The target is an RND transporter from Pseudomonadota.

Target sequence: MFRKTALPTLILTAWLSWAGMAQAAGDGHAHAHEHKPLHGGVVMEVRDMDYELVAQPALLQLYLRDHGKPADLAQASAKLTLLTGADKQEVTLQSAGDKLEARGSFKLAAGTKAVAVVTLAGKPLGTVRFVLK

Starting antibody Fv, each chain numbered sequentially: VH: DVQLQESGPSLVKPSQTLSLTCSVTGDTNPLITWSWIRKFPGNRLEYMGFVRLTGRTGYNPSLKSRISITRDTSKNQYYLDLNSVTTEDTATYYCANLSSGYWGQGTLVTVSA VL: DIVLTQSPATLSVTPGNSVSLSCRASQSVSNGLHWYQQKSHESPRLLIKYASTLMSGIPSRFSGSGSGTDFTLSINSVETEDFGMYFCQQSYKELDTFGGGTKLEIK

Predicted starting complex, target first:
């Protein structure tokens, strides 16, 4: 029989309509079906580590999924550099449960470049670059 | 690229502890979870457990009373200890990062008197 | 705790024919199911990630399908180099598990 071409509850939201990618199906143990956004952010994948950056004018959040599973971020922080036009902001994201986070005032636009370095248990994990939409 | 190599004894007596080292070289970023897997005679694979960069571990319940996986991040080395071995522990032992598909060559360990 | 059951245990095939290998999970693993090949005296080689994503360098005659509990690895036009063991592996839960394997052998 056919499948649900089910509509997510927040179909009109900014970052959850990923045509061509499977939606994450929550079931208490679910993880990303592919390397698609789960939090409405921009995803960059390196060796099956998914970095998802959610960037809002007052809130920056960075999620990591290792092999599809949320990474343990208790010993993690990140340095995030935002480049919007001529404006450069450097922000430290601190562990906040299942994500790294900073609150503040951030200049963001479509095309803003973000450069992140996550440090986990004292080890930098390399540079990840995002372009916001 | 990332390379993994297992090292340790090829022969262990029953009741002793089997101790193996996984040495990892190359650019490992952002890989954080390292696993041990073994292949028995008869070609069955068994996932033994993992250690993460943070030191967090998880073990196959069938081994949980006998297994310890540790790491030394400064040497980029990961260690398997399996206590109280029997002939049923004879297998080829692999270390791996399963998210990337990097595996060592494997090392055959025979448990025999 | 997720048991992966592979069938058949042994599959004999004449080169040139196509085959399908089955992996059934005891509970849903969503798309967190991966396929490995292991030939004699070699380390396992990752063929398919996340049910259907072919790894770089793997021949296009390999494909994967399925989600939830039922997964299939297909090999179109088996070549002599394809004989060996095939394993499924789930990454849905924190502890991975492997299926019991299917031996692909020459008929």
């Amino acid at each position: 029989m056919f499948r649900k071409t089910a509509l997510p509850t927040l179909i009109l939201t900014a970052w959850l309509s990923w045509a061509g990618m499977a939606q994450a199906a929550g079931d208490g143990h679910a993880h990303a079906h592919e390397h698609k956004p789960l939090h409405g952010g921009v995803v960059m994948e390196v060796r099956d580590m998914d970095y998802e950056l959610v960037a809002q004018p007052a809130l920056l959040q960075l999620y990591l999924r290792d092999h599809g599973k949320p990474a343990d971020l208790a010993q993690a922080s990140a340095k995030l550099t935002l480049l919007t036009g001529a404006d450069k902001q450097e922000v430290t994201l601190q562990s906040a449960g299942d994500k790294l986070e900073a609150r503040g005032s951030f200049k963001l636009a479509a095309g803003t470049k973000a450069v992140a370095v996550v440090t986990l248990a004292g080890k930098p994990l390399g540079t990840v670059r995002f372009v916001l939409k | 690229d990332v390379q993994l190599q297992e090292s340790g004894p090829s022969l262990v007596k029953p009741s002793q502890t089997l101790s193996l080292t996984c040495s990892v070289t190359g650019d490992t970023n952002p890989l954080i979870t390292w696993s041990w897997i073994r292949k028995f005679p008869g070609n069955r694979l068994e996932y033994m457990g993992f250690v993460r960069l943070t030191g967090r571990t998880g073990y196959n319940p069938s081994l949980k009373s006998r297994i310890s996986i540790t790491r030394d991040t400064s040497k980029n080395q990961y260690y398997l200890d399996l206590n109280s071995v029997t002939t049923e522990d004879t297998a080829t032992y692999y270390c791996a990062n399963l998210s990337s598909g990097y595996w060592g060559q494997g090392t055959l360990v025979t448990v025999s008197a | 705790d997720i048991v992966l059951t592979q069938s058949p245990a042994t599959l004999s095939v004449t080169p040139g024919n196509s085959v399908s290998l089955s992996c059934r999970a005891s509970q849903s693993v969503s798309n967190g199911l991966h396929w490995y090949q292991q030939k004699s005296h070699e380390s396992p080689r990752l063929l398919i990630k996340y049910a259907s994503t072919l790894m770089s360098g793997i021949p296009s005659r390999f494909s994967g399908s399925g989600s939830g509990t039922d997964f299939t690895l297909s090999i179109n036009s088996v070549e002599t180099e394809d004989f060996g063991m095939y394993f499924c592996q789930q990454s849905y839960k924190e502890l991975d598990t492997f299926g019991g394997g299917t031996k692909l052998e020459i008929k």

All structures and outcomes here are computed predictions, untested by experiment.

## Candidate 1

What does VH D27Q + N29L do to the starting design, our first template?

It brings a large predicted loss. Both original CDR-H1 residues make backbone hydrogen bonds with target Arg47, and VH Asn29 also rests against target Leu125 and Gly126. The candidate cannot be placed reliably, perhaps because these short polar side chains help shape the loop.

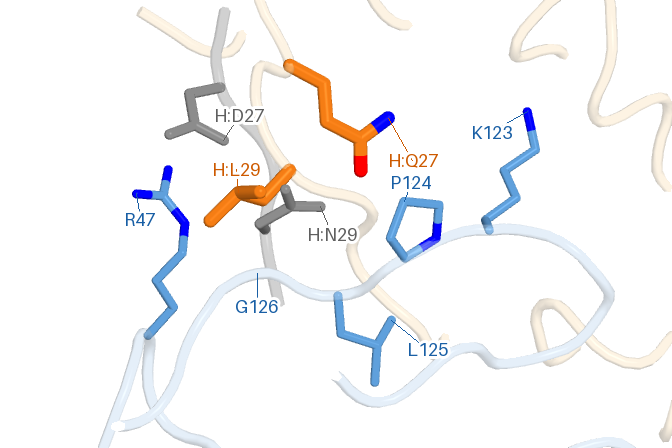
VH D27Q + N29L near target Arg47 and Leu125, with old side chains gray, new ones orange and target residues blue. Only one of the repeated predictions is pictured each time, with dashes for its possible hydrogen bonds; a bond that most other predictions lack is treated as absent in the text.

## Candidate 2

How does VH S99D + VL S30L fare?

It is predicted to impair binding severely. VH Ser99, in CDR-H3, lies against target Asp48 and His67, while VL Ser30 has no lasting contact. No dependable pose emerges, but a bigger side chain may crowd this spot, and aspartate could also repel target Asp48.

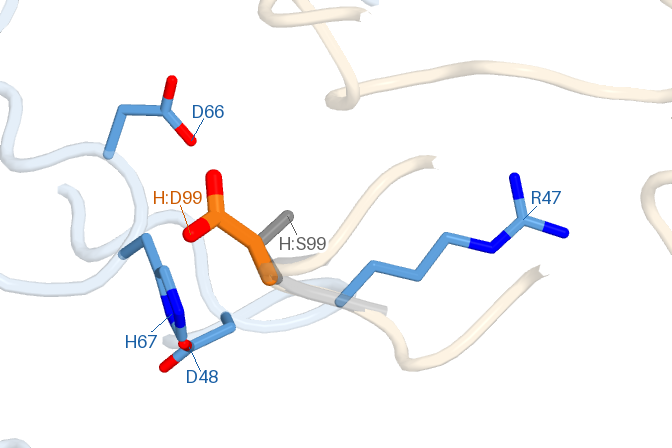
VH S99D overlaid on the template's pose, near target Asp48 and His67.

## Candidate 3

What about VH S99Y + VL S30A?

The predicted effect is strongly negative. Tyrosine retains serine's hydroxyl and adds no charge, yet the binding geometry is again uncertain. Limited room beside target Asp48 and His67 would explain both VH Ser99 results, though the VL swaps may contribute.

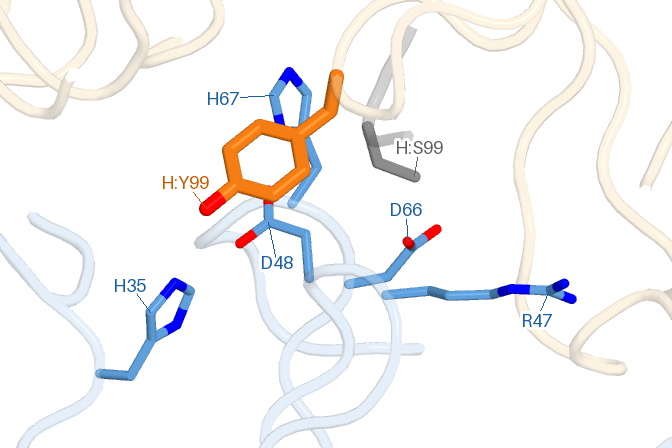
VH S99Y superimposed on the template's pose, beside target Asp48 and His67.

## Candidate 4

What follows from VH N29D + P30Y?

A predicted loss. VH Pro30 nestles among target Val46, Arg47, Met49 and Tyr51, whereas tyrosine reaches Arg47 and Leu125. VH Asp29 trades asparagine's contacts for a salt bridge to target Lys123. As the binder shifts, VH Asp27 exchanges its backbone bond with target Arg47 for a salt bridge, and VH Thr28 loses its bond to target Lys123. The new charge pairs apparently cannot replace the original fit.

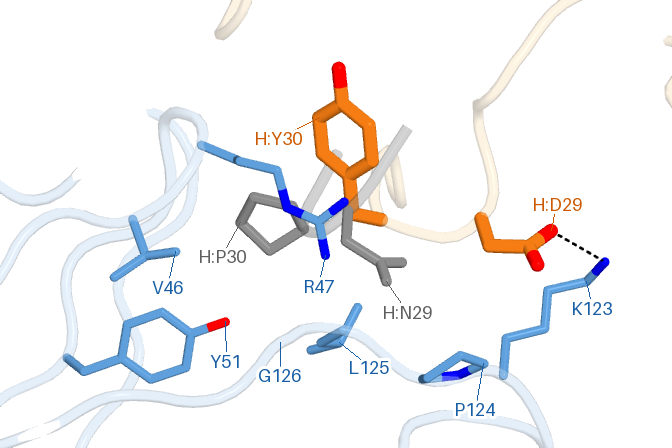
VH N29D + P30Y with target Val46, Arg47, Lys123 and Leu125.

## Candidate 5

Does VH T28K + I32V help or hurt?

It is predicted to be very harmful. VH Thr28 hydrogen-bonds to target Lys123; lysine finds no stable partner, possibly through charge repulsion. VH Val32 keeps isoleucine's contacts with target Met49, Leu120 and Leu125 and adds a backbone bond to Asp48, but leaves Asp66. The binder also moves, drawing VH Pro30 off target Val46 and Arg47.

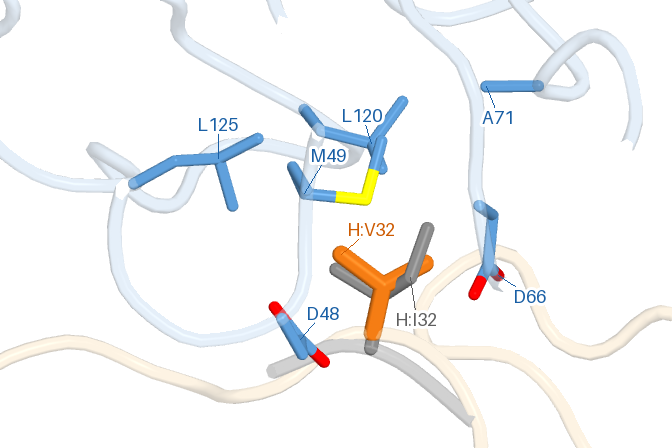
VH I32V among target Met49, Asp66, Leu120 and Leu125.

## Candidate 6

How does VH P30T + S99R compare with the template?

The predicted loss is large, and the model settles on no convincing arrangement. Arginine could in principle pair with target Asp48, but may be too long for serine's niche. Threonine meanwhile removes the proline ring that fits against target Val46 and Met49. Either swap could be responsible.

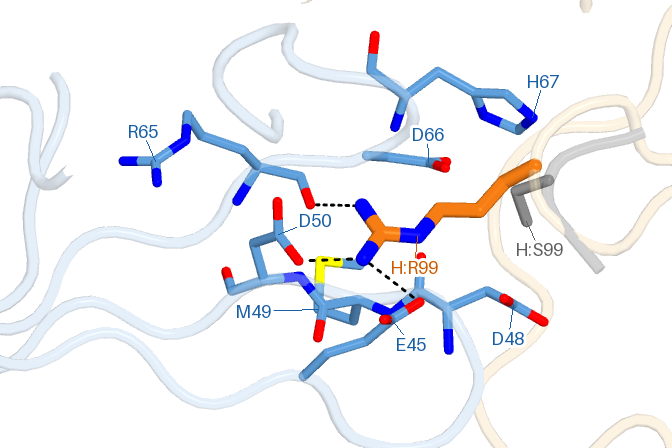
VH S99R near target Asp48, Asp66 and His67.

## Candidate 7

What happens with VH P30S + VL K93R?

Predicted binding is sharply impaired, with no trustworthy pose. VL Lys93 bonds to target Lys69 through its backbone, which arginine could also do. Suspicion therefore falls on VH Ser30, which lacks proline's rigidity and nonpolar surface, although neither swap is tested alone.

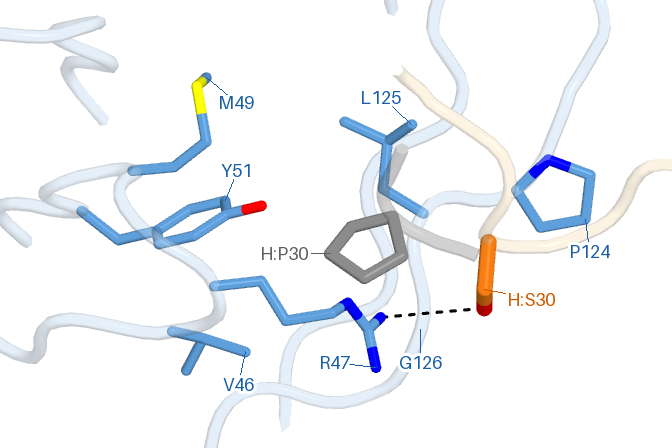
VH P30S beside target Val46, Arg47, Met49 and Tyr51.

## Candidate 8

Where does VH T28Y + P30Y lead?

To a large predicted loss. VH Tyr28 gives up the hydrogen bond to target Lys123, and VH Tyr30 retains only target Arg47 among proline's partners. In the shifted complex, VH Asp27 and Asn29 lose their backbone bonds to that arginine. The rings seem too bulky here, and new CDR-H2 contacts with target Asp72 do not compensate.

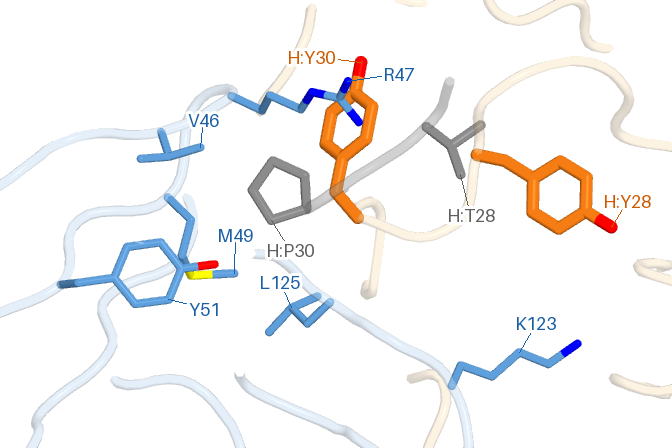
VH T28Y + P30Y with target Arg47, Met49 and Lys123.

## Candidate 9

What is the effect of VH N29L + L31A?

The pair is predicted to be highly harmful. Both original residues engage target Arg47, VH Asn29 by a backbone bond and VH Leu31 by packing. The new contacts are uncertain, but alanine offers less surface, and replacing asparagine may unsettle the loop.

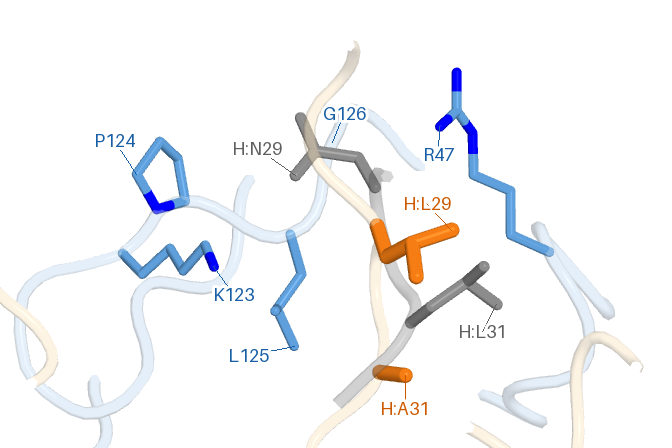
VH N29L + L31A near target Arg47, Leu125 and Gly126.

## Candidate 10

Does VH L31I + L98I make a difference?

Yes, the predicted effect is strongly negative. VH Leu31 leans on target Arg47, while VH Leu98 only grazes target His67. These contacts hardly explain so large a drop, and the candidate has no reliable placement. Isoleucine branches nearer the backbone, which might distort either loop.

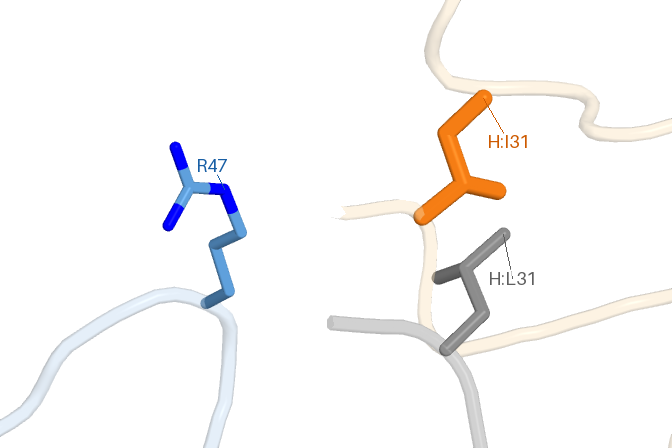
VH L31I beside target Arg47.

## Candidate 11

How does VL K49R + K93G turn out?

It yields a predicted gain and becomes the template. Framework residue VL Lys49 merely brushes target Asp48, whereas arginine forms salt bridges with target Glu34 and Glu45. Its broad guanidinium group plausibly suits this acidic patch. VL Gly93 preserves the backbone bond to target Lys69, though the pose adjusts and VH Pro30 leaves target Tyr51. The swaps' contributions cannot be separated.

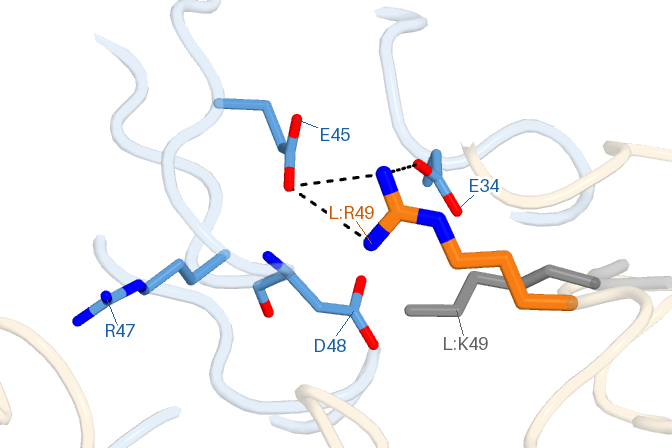
VL K49R with target Glu34, Glu45 and Asp48.

## Candidate 12

What does VH T54Y + VL S28A do to this template?

It is predicted to impair binding greatly. VH Thr54, in CDR-H2, touches target Gln75 and Leu120 and makes a backbone bond to the former; VL Ser28 has no persistent partner. With no credible pose to inspect, crowding by tyrosine is only a plausible explanation.

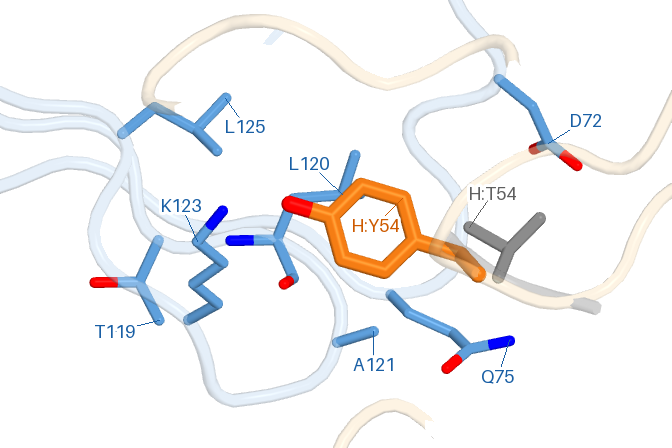
VH T54Y overlaid on the template's pose, near target Gln75 and Leu120.

## Candidate 13

What comes of VL N31D + D96E?

It is predicted to improve binding, and both swaps join the template. In CDR-L3, Glu96 keeps aspartate's salt bridge to target Lys69 and adds a hydrogen bond and packing with target His67, probably through its longer reach. VL Asn31 only skims target Ala32, His33 and Glu34, and aspartate there makes no steady contact. VL Glu96 is thus the likelier contributor, though unproven.

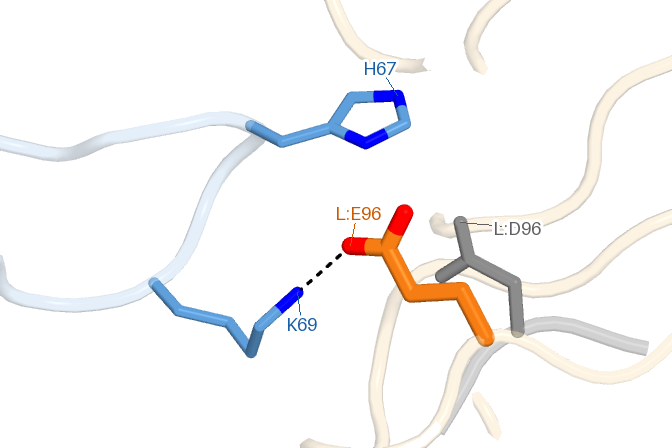
VL D96E beside target His67 and Lys69.

## Candidate 14

How does VH S99F + VL G93I perform?

It produces a large predicted loss and no well-defined complex. Phenylalanine may overfill serine's space against target His67, like the other larger replacements. Isoleucine could also strain the backbone through which VL Gly93 bonds to target Lys69.

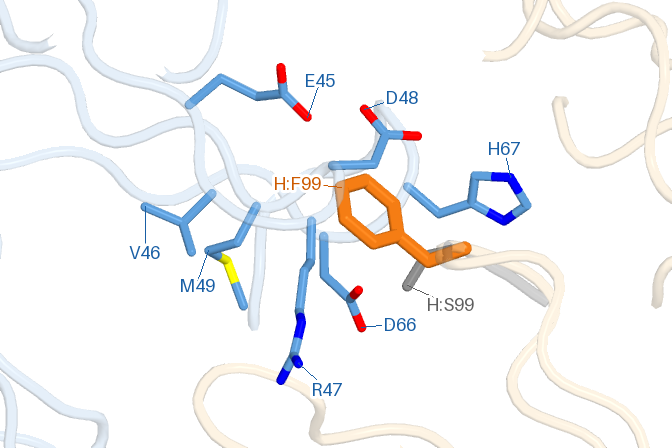
VH S99F laid onto the template's pose, near target Asp48 and His67.

## The resulting design

Candidate 13 is best overall, carrying VL N31D + K49R + K93G + D96E with VH unchanged. It shows a large predicted gain over the start and a confidently modelled interface.

Final sequences: VH: DVQLQESGPSLVKPSQTLSLTCSVTGDTNPLITWSWIRKFPGNRLEYMGFVRLTGRTGYNPSLKSRISITRDTSKNQYYLDLNSVTTEDTATYYCANLSSGYWGQGTLVTVSA VL: DIVLTQSPATLSVTPGNSVSLSCRASQSVSDGLHWYQQKSHESPRLLIRYASTLMSGIPSRFSGSGSGTDFTLSINSVETEDFGMYFCQQSYGELETFGGGTKLEIK

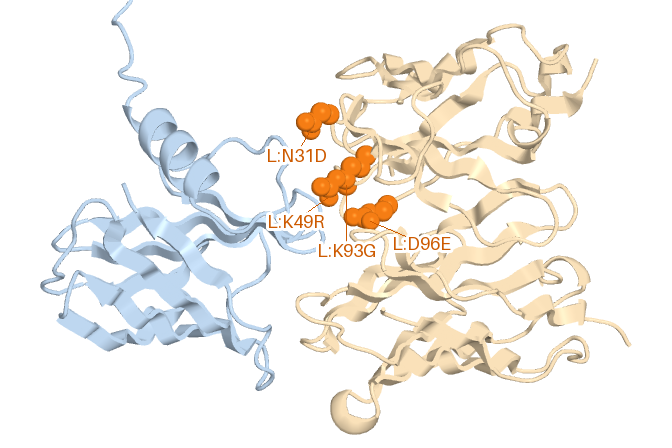
The final complex, with the target pale blue, the binder pale orange and changed side chains as orange spheres.

The predictions favor keeping CDR-H1 intact: VH Asp27 and Asn29 for backbone bonds to target Arg47, a small polar VH Thr28 for target Lys123, and nonpolar VH Pro30, Leu31 and Ile32 against the target surface spanning Val46, Arg47, Met49 and Leu125. They also favor retaining VH Leu53 and compact Thr54 beside target Leu120, and small VH Ser99 beside target His67.

In VL, they favor arginine at 49, which ends up pairing with target Glu45 and Asp48, and glutamate at 96, which reaches target His67 and Lys69. Aromatic VL Tyr50 and the backbone at VL 91 and 93 also hold this region.

Avoid enlarging VH Ser99 or Thr54, replacing VH Pro30, or trading CDR-H1's backbone bonds for salt bridges. Because the swaps all come in pairs, these preferences are inferences, firmest where different replacements agree, as at VH Pro30 and Ser99.